# Fitting a nanobody to holo-[acyl-carrier-protein] synthase

The target, holo-[acyl-carrier-protein] synthase from Actinomycetota: MNIRTGIDAVDLPRFRLALQRTPQMSRRLFTDDEVQSVAGRPESLAARFCVKEATMKLLGVGLGAVRFQEIETLRLASGAPVLRLSGTAARLARDCGCVEFALSLTHTKLLAIAHVVALIEG

The starting binder, a 118-residue nanobody: QVQLVESGGGLVQPGGSLRLSCAASGFTISSNLMTWVRQAPGKGPEWIAVIYPSGNIKRTDSTKGRFTISRDNAKNTLYLQMTSLKPEDTALYYCAKVDVVTDEIAYRGPGTQVTVSS

Backbone model:
């Protein structure tokens, strides 16, 4: 078993402002399920954006290879975050041999951060 | 040739205990995300507990800690230990292999019926 990781952080005031100025961007970045799971709260969406970036780093790819909506962070009934991949992101994760994901998210007034870890078969 | 076969269900009185077993073939349980799901008449499926390749466990709050998922890697078998059974636990219980990437059930067994009768 091997480990892969990705981490990302964004400036929260700038992210909040970008969402306010360009609502269509939210529809390109997030699925309806993601927005609903956090009741649209900008700081939680910013952390989910960080998960998308962290996951792309973990997979070794950039924006052109996968779409942001293919990498979702949803919540279990307990409130714990869970990763759901689709499309090309899912295929790449399988090709890497990903057998388990762990993720952690947090934010301050100024920063949202996410860390994604994958356990790799082989 | 993936196969999952559950056993251990049956009729039990309230307050009783059961241990369900799920024998797996065609893949290794310890390398996969595994779950127990129950489906009561007229209700949708409910994920009871999940065990990860790491051994981490997550379970539903609805059973209030009465059910415990475990596995025996040498026997390639998944278990659900059920205690303090209640009539509302009456359901078809099946084990499933979850696609960790999509968080969807990839394979399931036919299930074993658990009936808790007062």
């Amino acid at each position: 078993m091997n480990i892969r990781t990705g981490i990302d952080a964004v400036d929260l005031p700038r992210f909040r402002l970008a969402l306010q100025r360009t609502p269509q961007m939210s529809r390109r970045l997030f699925t309806d399920d993601e927005v609903q799971s956090v009741a649209g709260r900008p700081e939680s969406l910013a952390a989910r954006f960080c998960v998308k970036e962290a996951t792309m780093k973990l997979l070794g790819v950039g924006l052109g290879a996968v779409r942001f909506q293919e990498i979702e962070t949803l919540r279990l009934a307990s409130g714990a975050p869970v990763l759901r991949l689709s499309g090309t992101a899912a295929r790449l994760a399988r090709d890497c041999g990903c057998v388990e994901f762990a993720l952690s998210l947090t934010h301050t007034k100024l920063l949202a951060i996410a860390h994604v870890v994958a356990l790799i078969e082989g | 040739q993936v196969q999952l076969v559950e056993s251990g269900g049956g009729l039990v009185q309230p307050g009783g205990s059961l241990r369900l077993s799920c024998a797996a073939s065609g893949f290794t349980i310890s390398s996969n995300l595994m779950t127990w799901v129950r489906q009561a008449p007229g209700k949708g499926p409910e994920w009871i507990a999940v065990i990860y390749p790491s051994g981490n466990i997550k379970r539903t709050d609805s059973t209030k800690g009465r059910f415990t998922i475990s596995r025996d890697n040498a026997k390639n078998t998944l278990y659900l230990q059920m205690t303090s059974l209640k009539p509302e636990d009456t359901a078809l219980y099946y084990c499933a292999k979850v696609d960790v990437v999509t968080d969807e059930i990839a394979y399931r067994g036919p299930g074993t019926q658990v009936t808790v009768s007062s």

The site spans target strand residues Leu76, Val82 to Leu85 and Val99 to Phe101, and a helix bearing Ala90, Ala93 and Arg94. The binder's CDR2 loop sits over target Glu100, while CDR3 reaches both the strands and the helix. Numbering is sequential along each chain, not by an antibody scheme.

All structures here are computed, so every effect on binding is a prediction, not a measurement. Each mutant makes replacements in the incumbent, the best binder so far, and these carry forward only if it ranks higher.

## CDR2 on the strand, CDR3 by the helix

Problem: Binder Pro53 rests against target Glu100. What does proline 53 to threonine do to affinity?

Solution: It lowers predicted affinity. The mutant has no reliably modelled placement, so contacts cannot explain the loss.

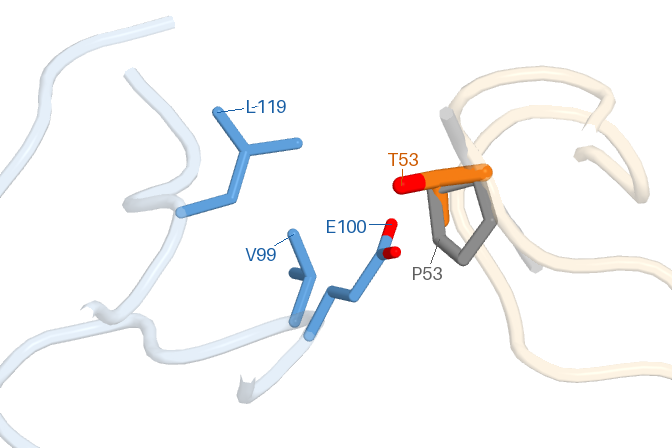
Proline 53 to threonine, overlaid on the incumbent's pose, with the old side chain gray, the new one orange and target Val99, Glu100 and Leu119 blue. Dashes in these pictures mark polar contacts in a single prediction; some don't hold up in repeat predictions, and the text doesn't count them.

Problem: Binder Val101 shares a backbone hydrogen bond with target Leu85 and nestles among Leu85, Ala90, Ala93 and Arg94. With valine 101 to tyrosine, does the binder become less sticky?

Solution: Yes, it is predicted to be less sticky. No dependable binding arrangement emerges. The ring may be too bulky for the space between strand and helix.

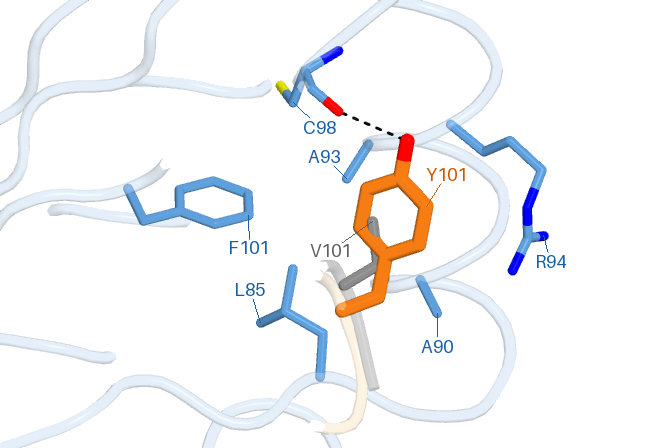
Valine 101 to tyrosine, near target Leu85, Ala90, Ala93 and Arg94.

Problem: Binder Thr102 only grazes target Arg84, Leu85 and Arg94. How does threonine 102 to tyrosine affect the thermodynamic favorability of binding?

Solution: Computed favorability goes down. The mutant's placement is uncertain; perhaps this part of the loop cannot accommodate a large ring.

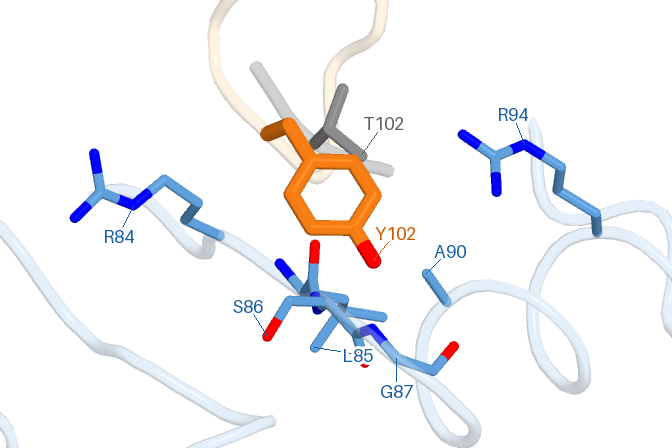
Threonine 102 to tyrosine, overlaid on the incumbent's pose near target Arg84, Leu85 and Arg94.

Problem: Binder Asp99 forms a salt bridge with target Arg94. Describe how the aspartate 99 to glutamate mutant binds compared with the incumbent.

Solution: It is expected to bind more weakly, and its geometry is unresolved. The charge is preserved, so the extra side-chain length may be the difficulty.

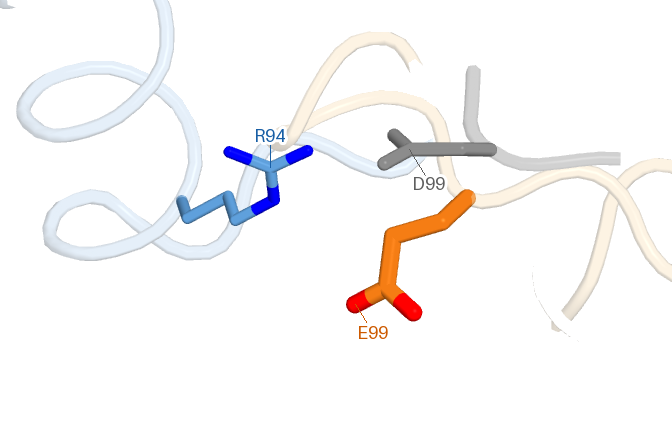
Aspartate 99 to glutamate, overlaid on the incumbent's pose beside target Arg94.

Problem: What does proline 53 to glycine, removing the ring that meets target Glu100, do to affinity?

Solution: It lowers modelled affinity, and no convincing complex results. Glycine offers no side chain for packing and may loosen the loop.

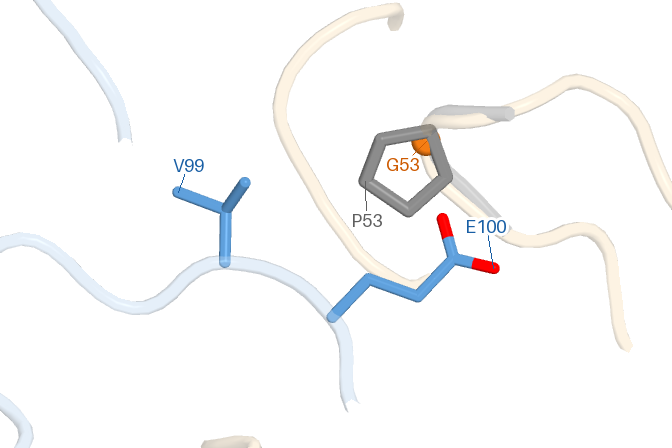
Proline 53 to glycine, overlaid on the incumbent's pose near target Val99 and Glu100.

## Along the target's strands

Problem: Binder Ile29, in CDR1, has no consistent target contact, and Asp103 brushes target Val82 and Leu83. With isoleucine 29 to valine and aspartate 103 to glutamine, is the binder less sticky?

Solution: No, it is predicted to be stickier, and both replacements carry forward. Val29 still lacks a steady contact, while Gln103 lies against target Val82 and Arg84. Glutamine's longer reach may help, but neither replacement is tested alone.

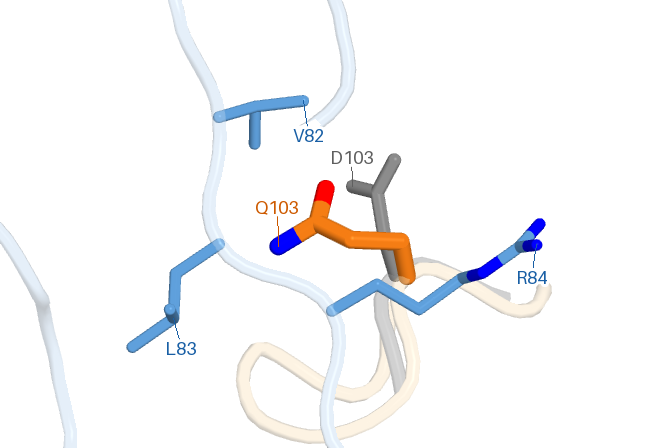
Aspartate 103 to glutamine, beside target Val82, Leu83 and Arg84.

Problem: Binder Pro53 still leans on target Glu100. How does proline 53 to valine affect the favorability of binding?

Solution: Predicted favorability goes up, making this the incumbent. Val53 presses against target Val99 and gains a backbone hydrogen bond to target Glu100. Valine plausibly supplies both a compact nonpolar surface and the backbone NH that proline lacks.

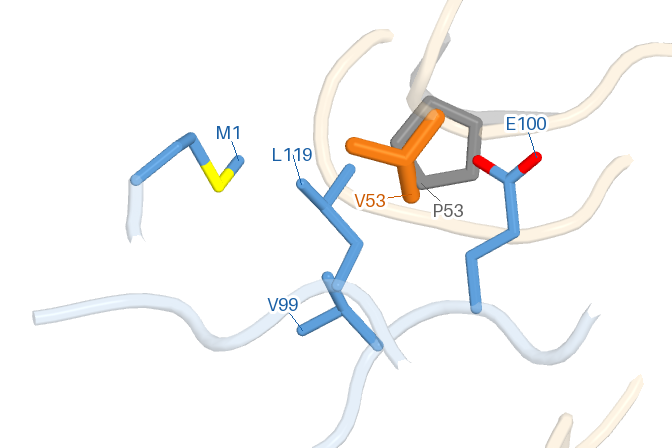
Proline 53 to valine, among target Met1, Val99, Glu100 and Leu119.

Problem: Binder Val53 now engages target Val99 and Glu100. Describe how the valine 53 to threonine mutant binds compared with the incumbent.

Solution: It is predicted to bind far more weakly. Thr53 hardly reaches either residue. Threonine resembles valine in shape but trades a methyl for a hydroxyl, suggesting that polarity is costly here.

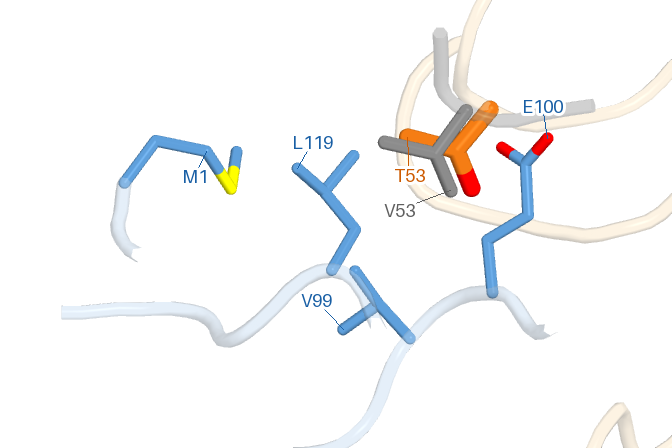
Valine 53 to threonine, among target Met1, Val99, Glu100 and Leu119.

Problem: Binder Tyr52 lies on target Glu100, and Lys58 has no lasting contact in the incumbent. What do tyrosine 52 to leucine and lysine 58 to valine do to affinity?

Solution: They lower computed affinity greatly. Leu52 still meets target Glu100 and Val58 skims target Leu76, so the contacts leave the loss unexplained.

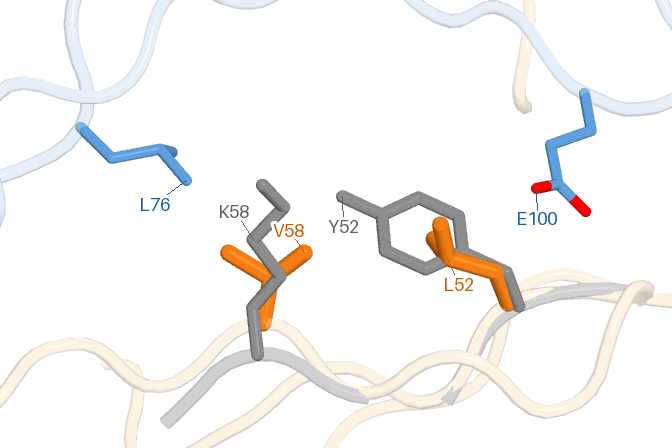
Tyrosine 52 to leucine and lysine 58 to valine, with target Leu76 and Glu100.

Problem: Binder Ser54 hydrogen-bonds to target Glu100 through both backbone and side chain. With serine 54 to asparagine, does the binder become less sticky?

Solution: Yes, much less sticky in the prediction, with no trustworthy placement. Serine's short hydroxyl probably lets both bonds reach the carboxylate in a way the larger amide cannot.

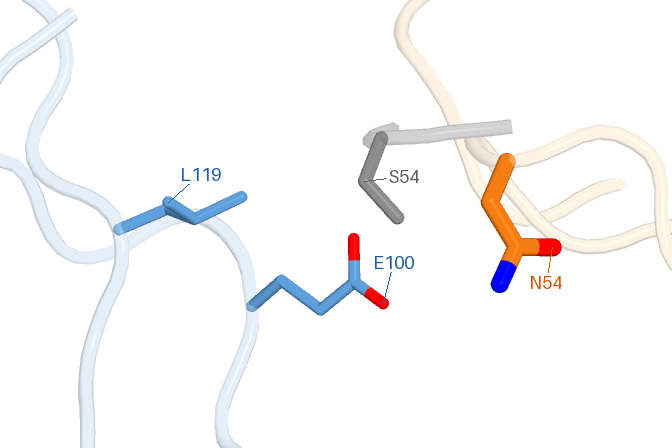
Serine 54 to asparagine, near target Glu100 and Leu119.

## The helix pocket and the Glu100 strand

Problem: Binder Val101 touches target Leu85, Ala90, Ala93 and Arg94. How does valine 101 to alanine affect the favorability of binding?

Solution: Computed favorability is about the same, and the incumbent stays. Ala101 keeps the backbone bond to target Leu85 and contact with Leu85 and Ala90, which may be enough. Binder Gln103 loses a hydrogen bond that it makes to the target's Leu83 backbone in the incumbent.

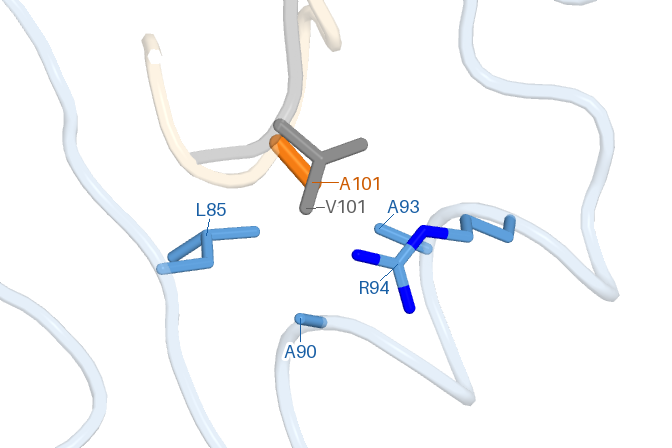
Valine 101 to alanine, among target Leu85, Ala90, Ala93 and Arg94.

Problem: Binder Val53 meets target Val99 and Glu100, and binder Val101 occupies the helix pocket. Describe how a mutant combining valine 53 to proline with valine 101 to alanine binds.

Solution: It is expected to bind more weakly than the incumbent. Pro53 touches both target residues but loses the backbone hydrogen bond. Ala101 and Gln103 behave as in the previous mutant, and binder Ser31 gains a hydrogen bond to target Glu121. Since alanine alone changes little, proline is the likelier cause.

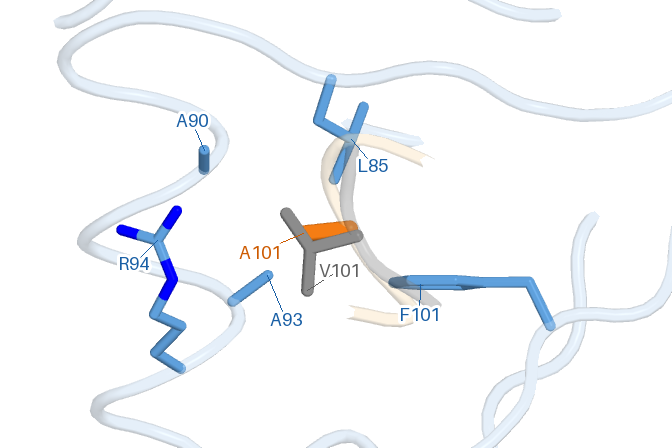
Valine 101 to alanine, near target Leu85, Ala90, Ala93, Arg94 and Phe101.

Problem: Binder Tyr52 contacts target Glu100, and binder Val100 contacts target Val99 and Glu100. What do tyrosine 52 to lysine and valine 100 to isoleucine do to affinity?

Solution: They lower predicted affinity sharply, although Lys52 rests on the oppositely charged target Glu100. Binder Ile100 meets target Cys98, Val99 and Phe101, binder Val101 leaves target Ala93, and binder Ser31 bonds to target Glu121. Isoleucine may nudge CDR3 aside, but the two effects cannot be separated.

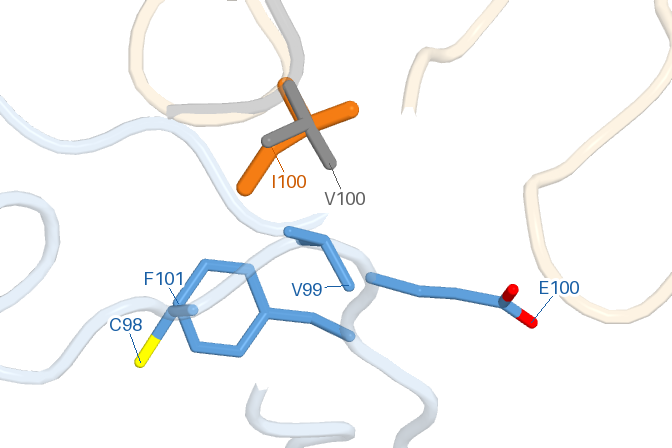
Valine 100 to isoleucine, beside target Cys98, Val99, Glu100 and Phe101.

Problem: Binder Val53 sits on target Val99 and bonds to target Glu100. With valine 53 to leucine, is the binder less sticky?

Solution: Yes, it is modelled as less sticky. Leu53 keeps both interactions and also reaches target Met1, so no lost contact explains this. Leucine's size or branching may simply fit less comfortably.

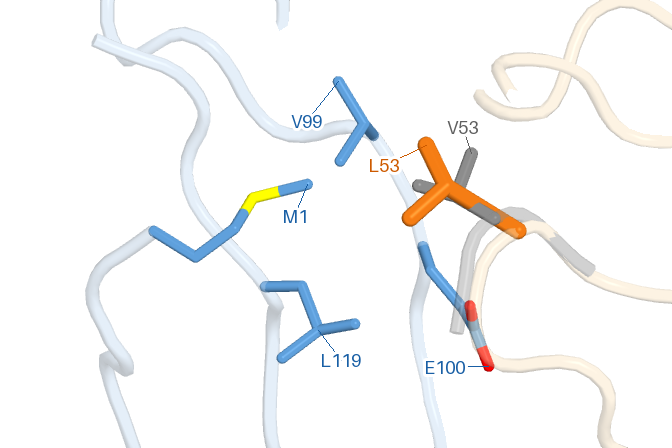
Valine 53 to leucine, among target Met1, Val99, Glu100 and Leu119.

## Around the target's charged residues

Problem: Binder Tyr52 touches target Glu100, while Gln103 lies along target Val82 and Arg84 and bonds to the Leu83 backbone. How do tyrosine 52 to leucine and glutamine 103 to aspartate affect the favorability of binding?

Solution: Predicted favorability goes down steeply, leaving no credible complex to inspect. The result fits a preference for glutamine at 103, but Leu52 also appears in an earlier large loss, so either could be responsible.

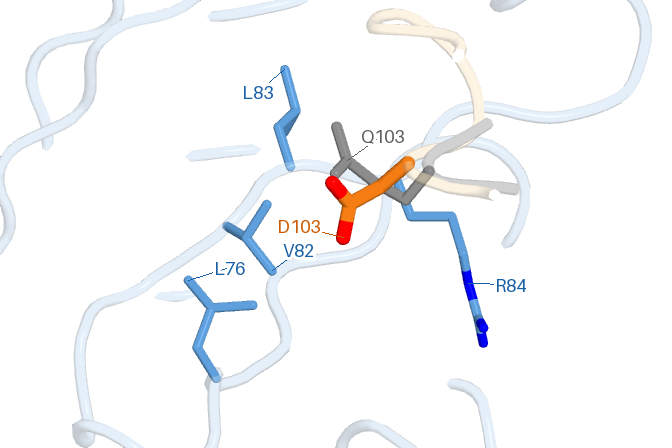
Glutamine 103 to aspartate, near target Leu76, Val82, Leu83 and Arg84.

Problem: Binder Val53 provides nonpolar contact with target Val99 and a backbone bond to target Glu100. Describe how the valine 53 to glutamate mutant binds.

Solution: It is predicted to bind far more weakly than the incumbent. Glu53 loses those interactions and approaches target Glu121, while binder Gln103 loses its bond to target Leu83. Charge repulsion probably compounds the lost packing.

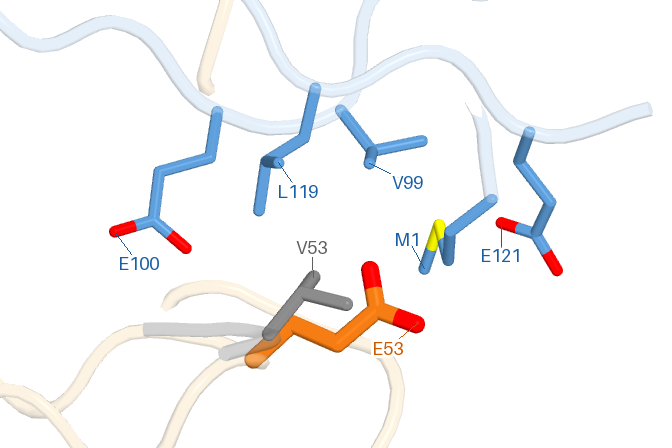
Valine 53 to glutamate, near target Val99, Glu100, Leu119 and Glu121.

Problem: Binder Asp99 pairs with the positive charge of target Arg94. What does aspartate 99 to glutamine do to affinity?

Solution: It lowers expected affinity. Neutral Gln99 makes only glancing contact with Arg94, and binder Gln103 again loses its bond to target Leu83. Together with the glutamate mutant at 99, this suggests that both charge and short reach matter.

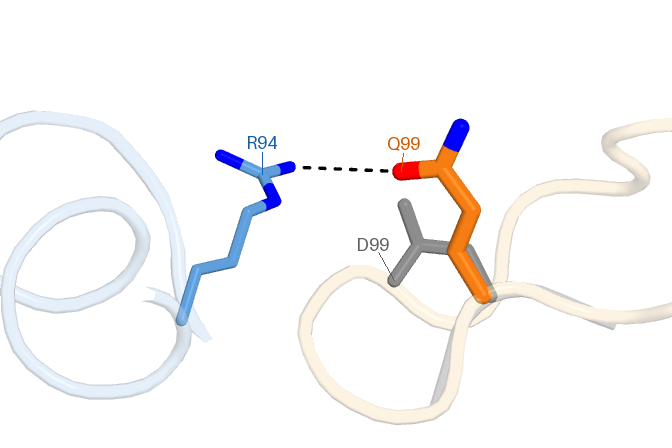
Aspartate 99 to glutamine, beside target Arg94.

Problem: Binder Tyr52 rests on target Glu100, and binder Val101 lies between target Leu85 and the helix. With tyrosine 52 to glutamate and valine 101 to isoleucine, is the binder less sticky?

Solution: No, it is predicted to be stickier, and both replacements are kept. Ile101 retains valine's backbone bond and neighbors, perhaps filling the pocket more fully. Glu52 lies against target Glu100 despite their like charges, and binder Gln103 loses its bond to target Leu83. These contacts do not explain the gain, and neither replacement can be credited alone.

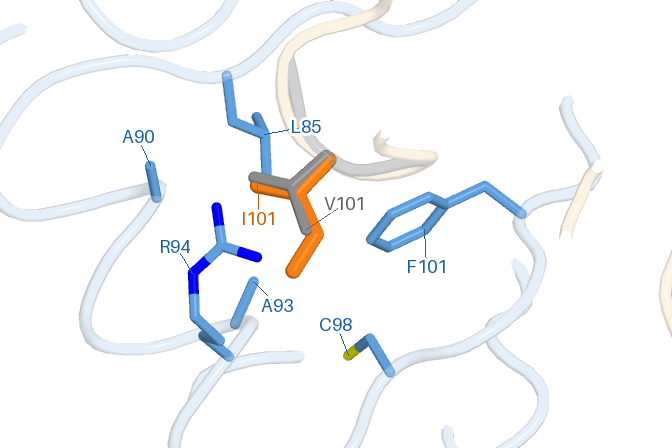
Valine 101 to isoleucine, among target Leu85, Ala90, Ala93 and Arg94.

## The whole interface

The best design in the series: QVQLVESGGGLVQPGGSLRLSCAASGFTVSSNLMTWVRQAPGKGPEWIAVIEVSGNIKRTDSTKGRFTISRDNAKNTLYLQMTSLKPEDTALYYCAKVDVITQEIAYRGPGTQVTVSS

It differs from the start by Val29, Glu52, Val53, Ile101 and Gln103. Its predicted binding is far better, and its interface is modelled with confidence.

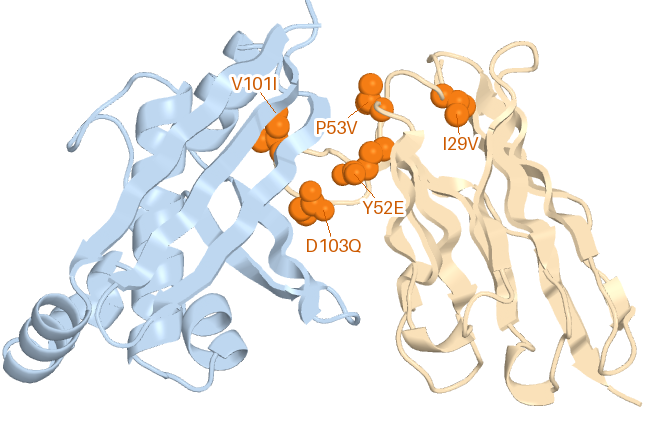
The final complex, target pale blue and binder pale orange, with side chains that differ from the start as orange spheres.

In CDR2, the predictions favor compact, nonpolar valine at 53 against target Val99, and serine at 54 hydrogen-bonding to target Glu100. They disfavor a polar, acidic or longer side chain at 53, as well as glycine or proline, and asparagine at 54. Position 52 never changes alone, so its preference remains open.

In CDR3, they favor short, acidic aspartate at 99 for target Arg94, and retain valine at 100 against target Val99. Position 101 suits an aliphatic residue, from alanine to isoleucine, with its backbone bonded to target Leu85. Glutamine appears to suit 103, along target Val82 and Arg84, though support for it and for Ile101 comes only from paired replacements. The predictions argue against lengthening or neutralizing binder Asp99, and against bulky tyrosine at 101 or 102.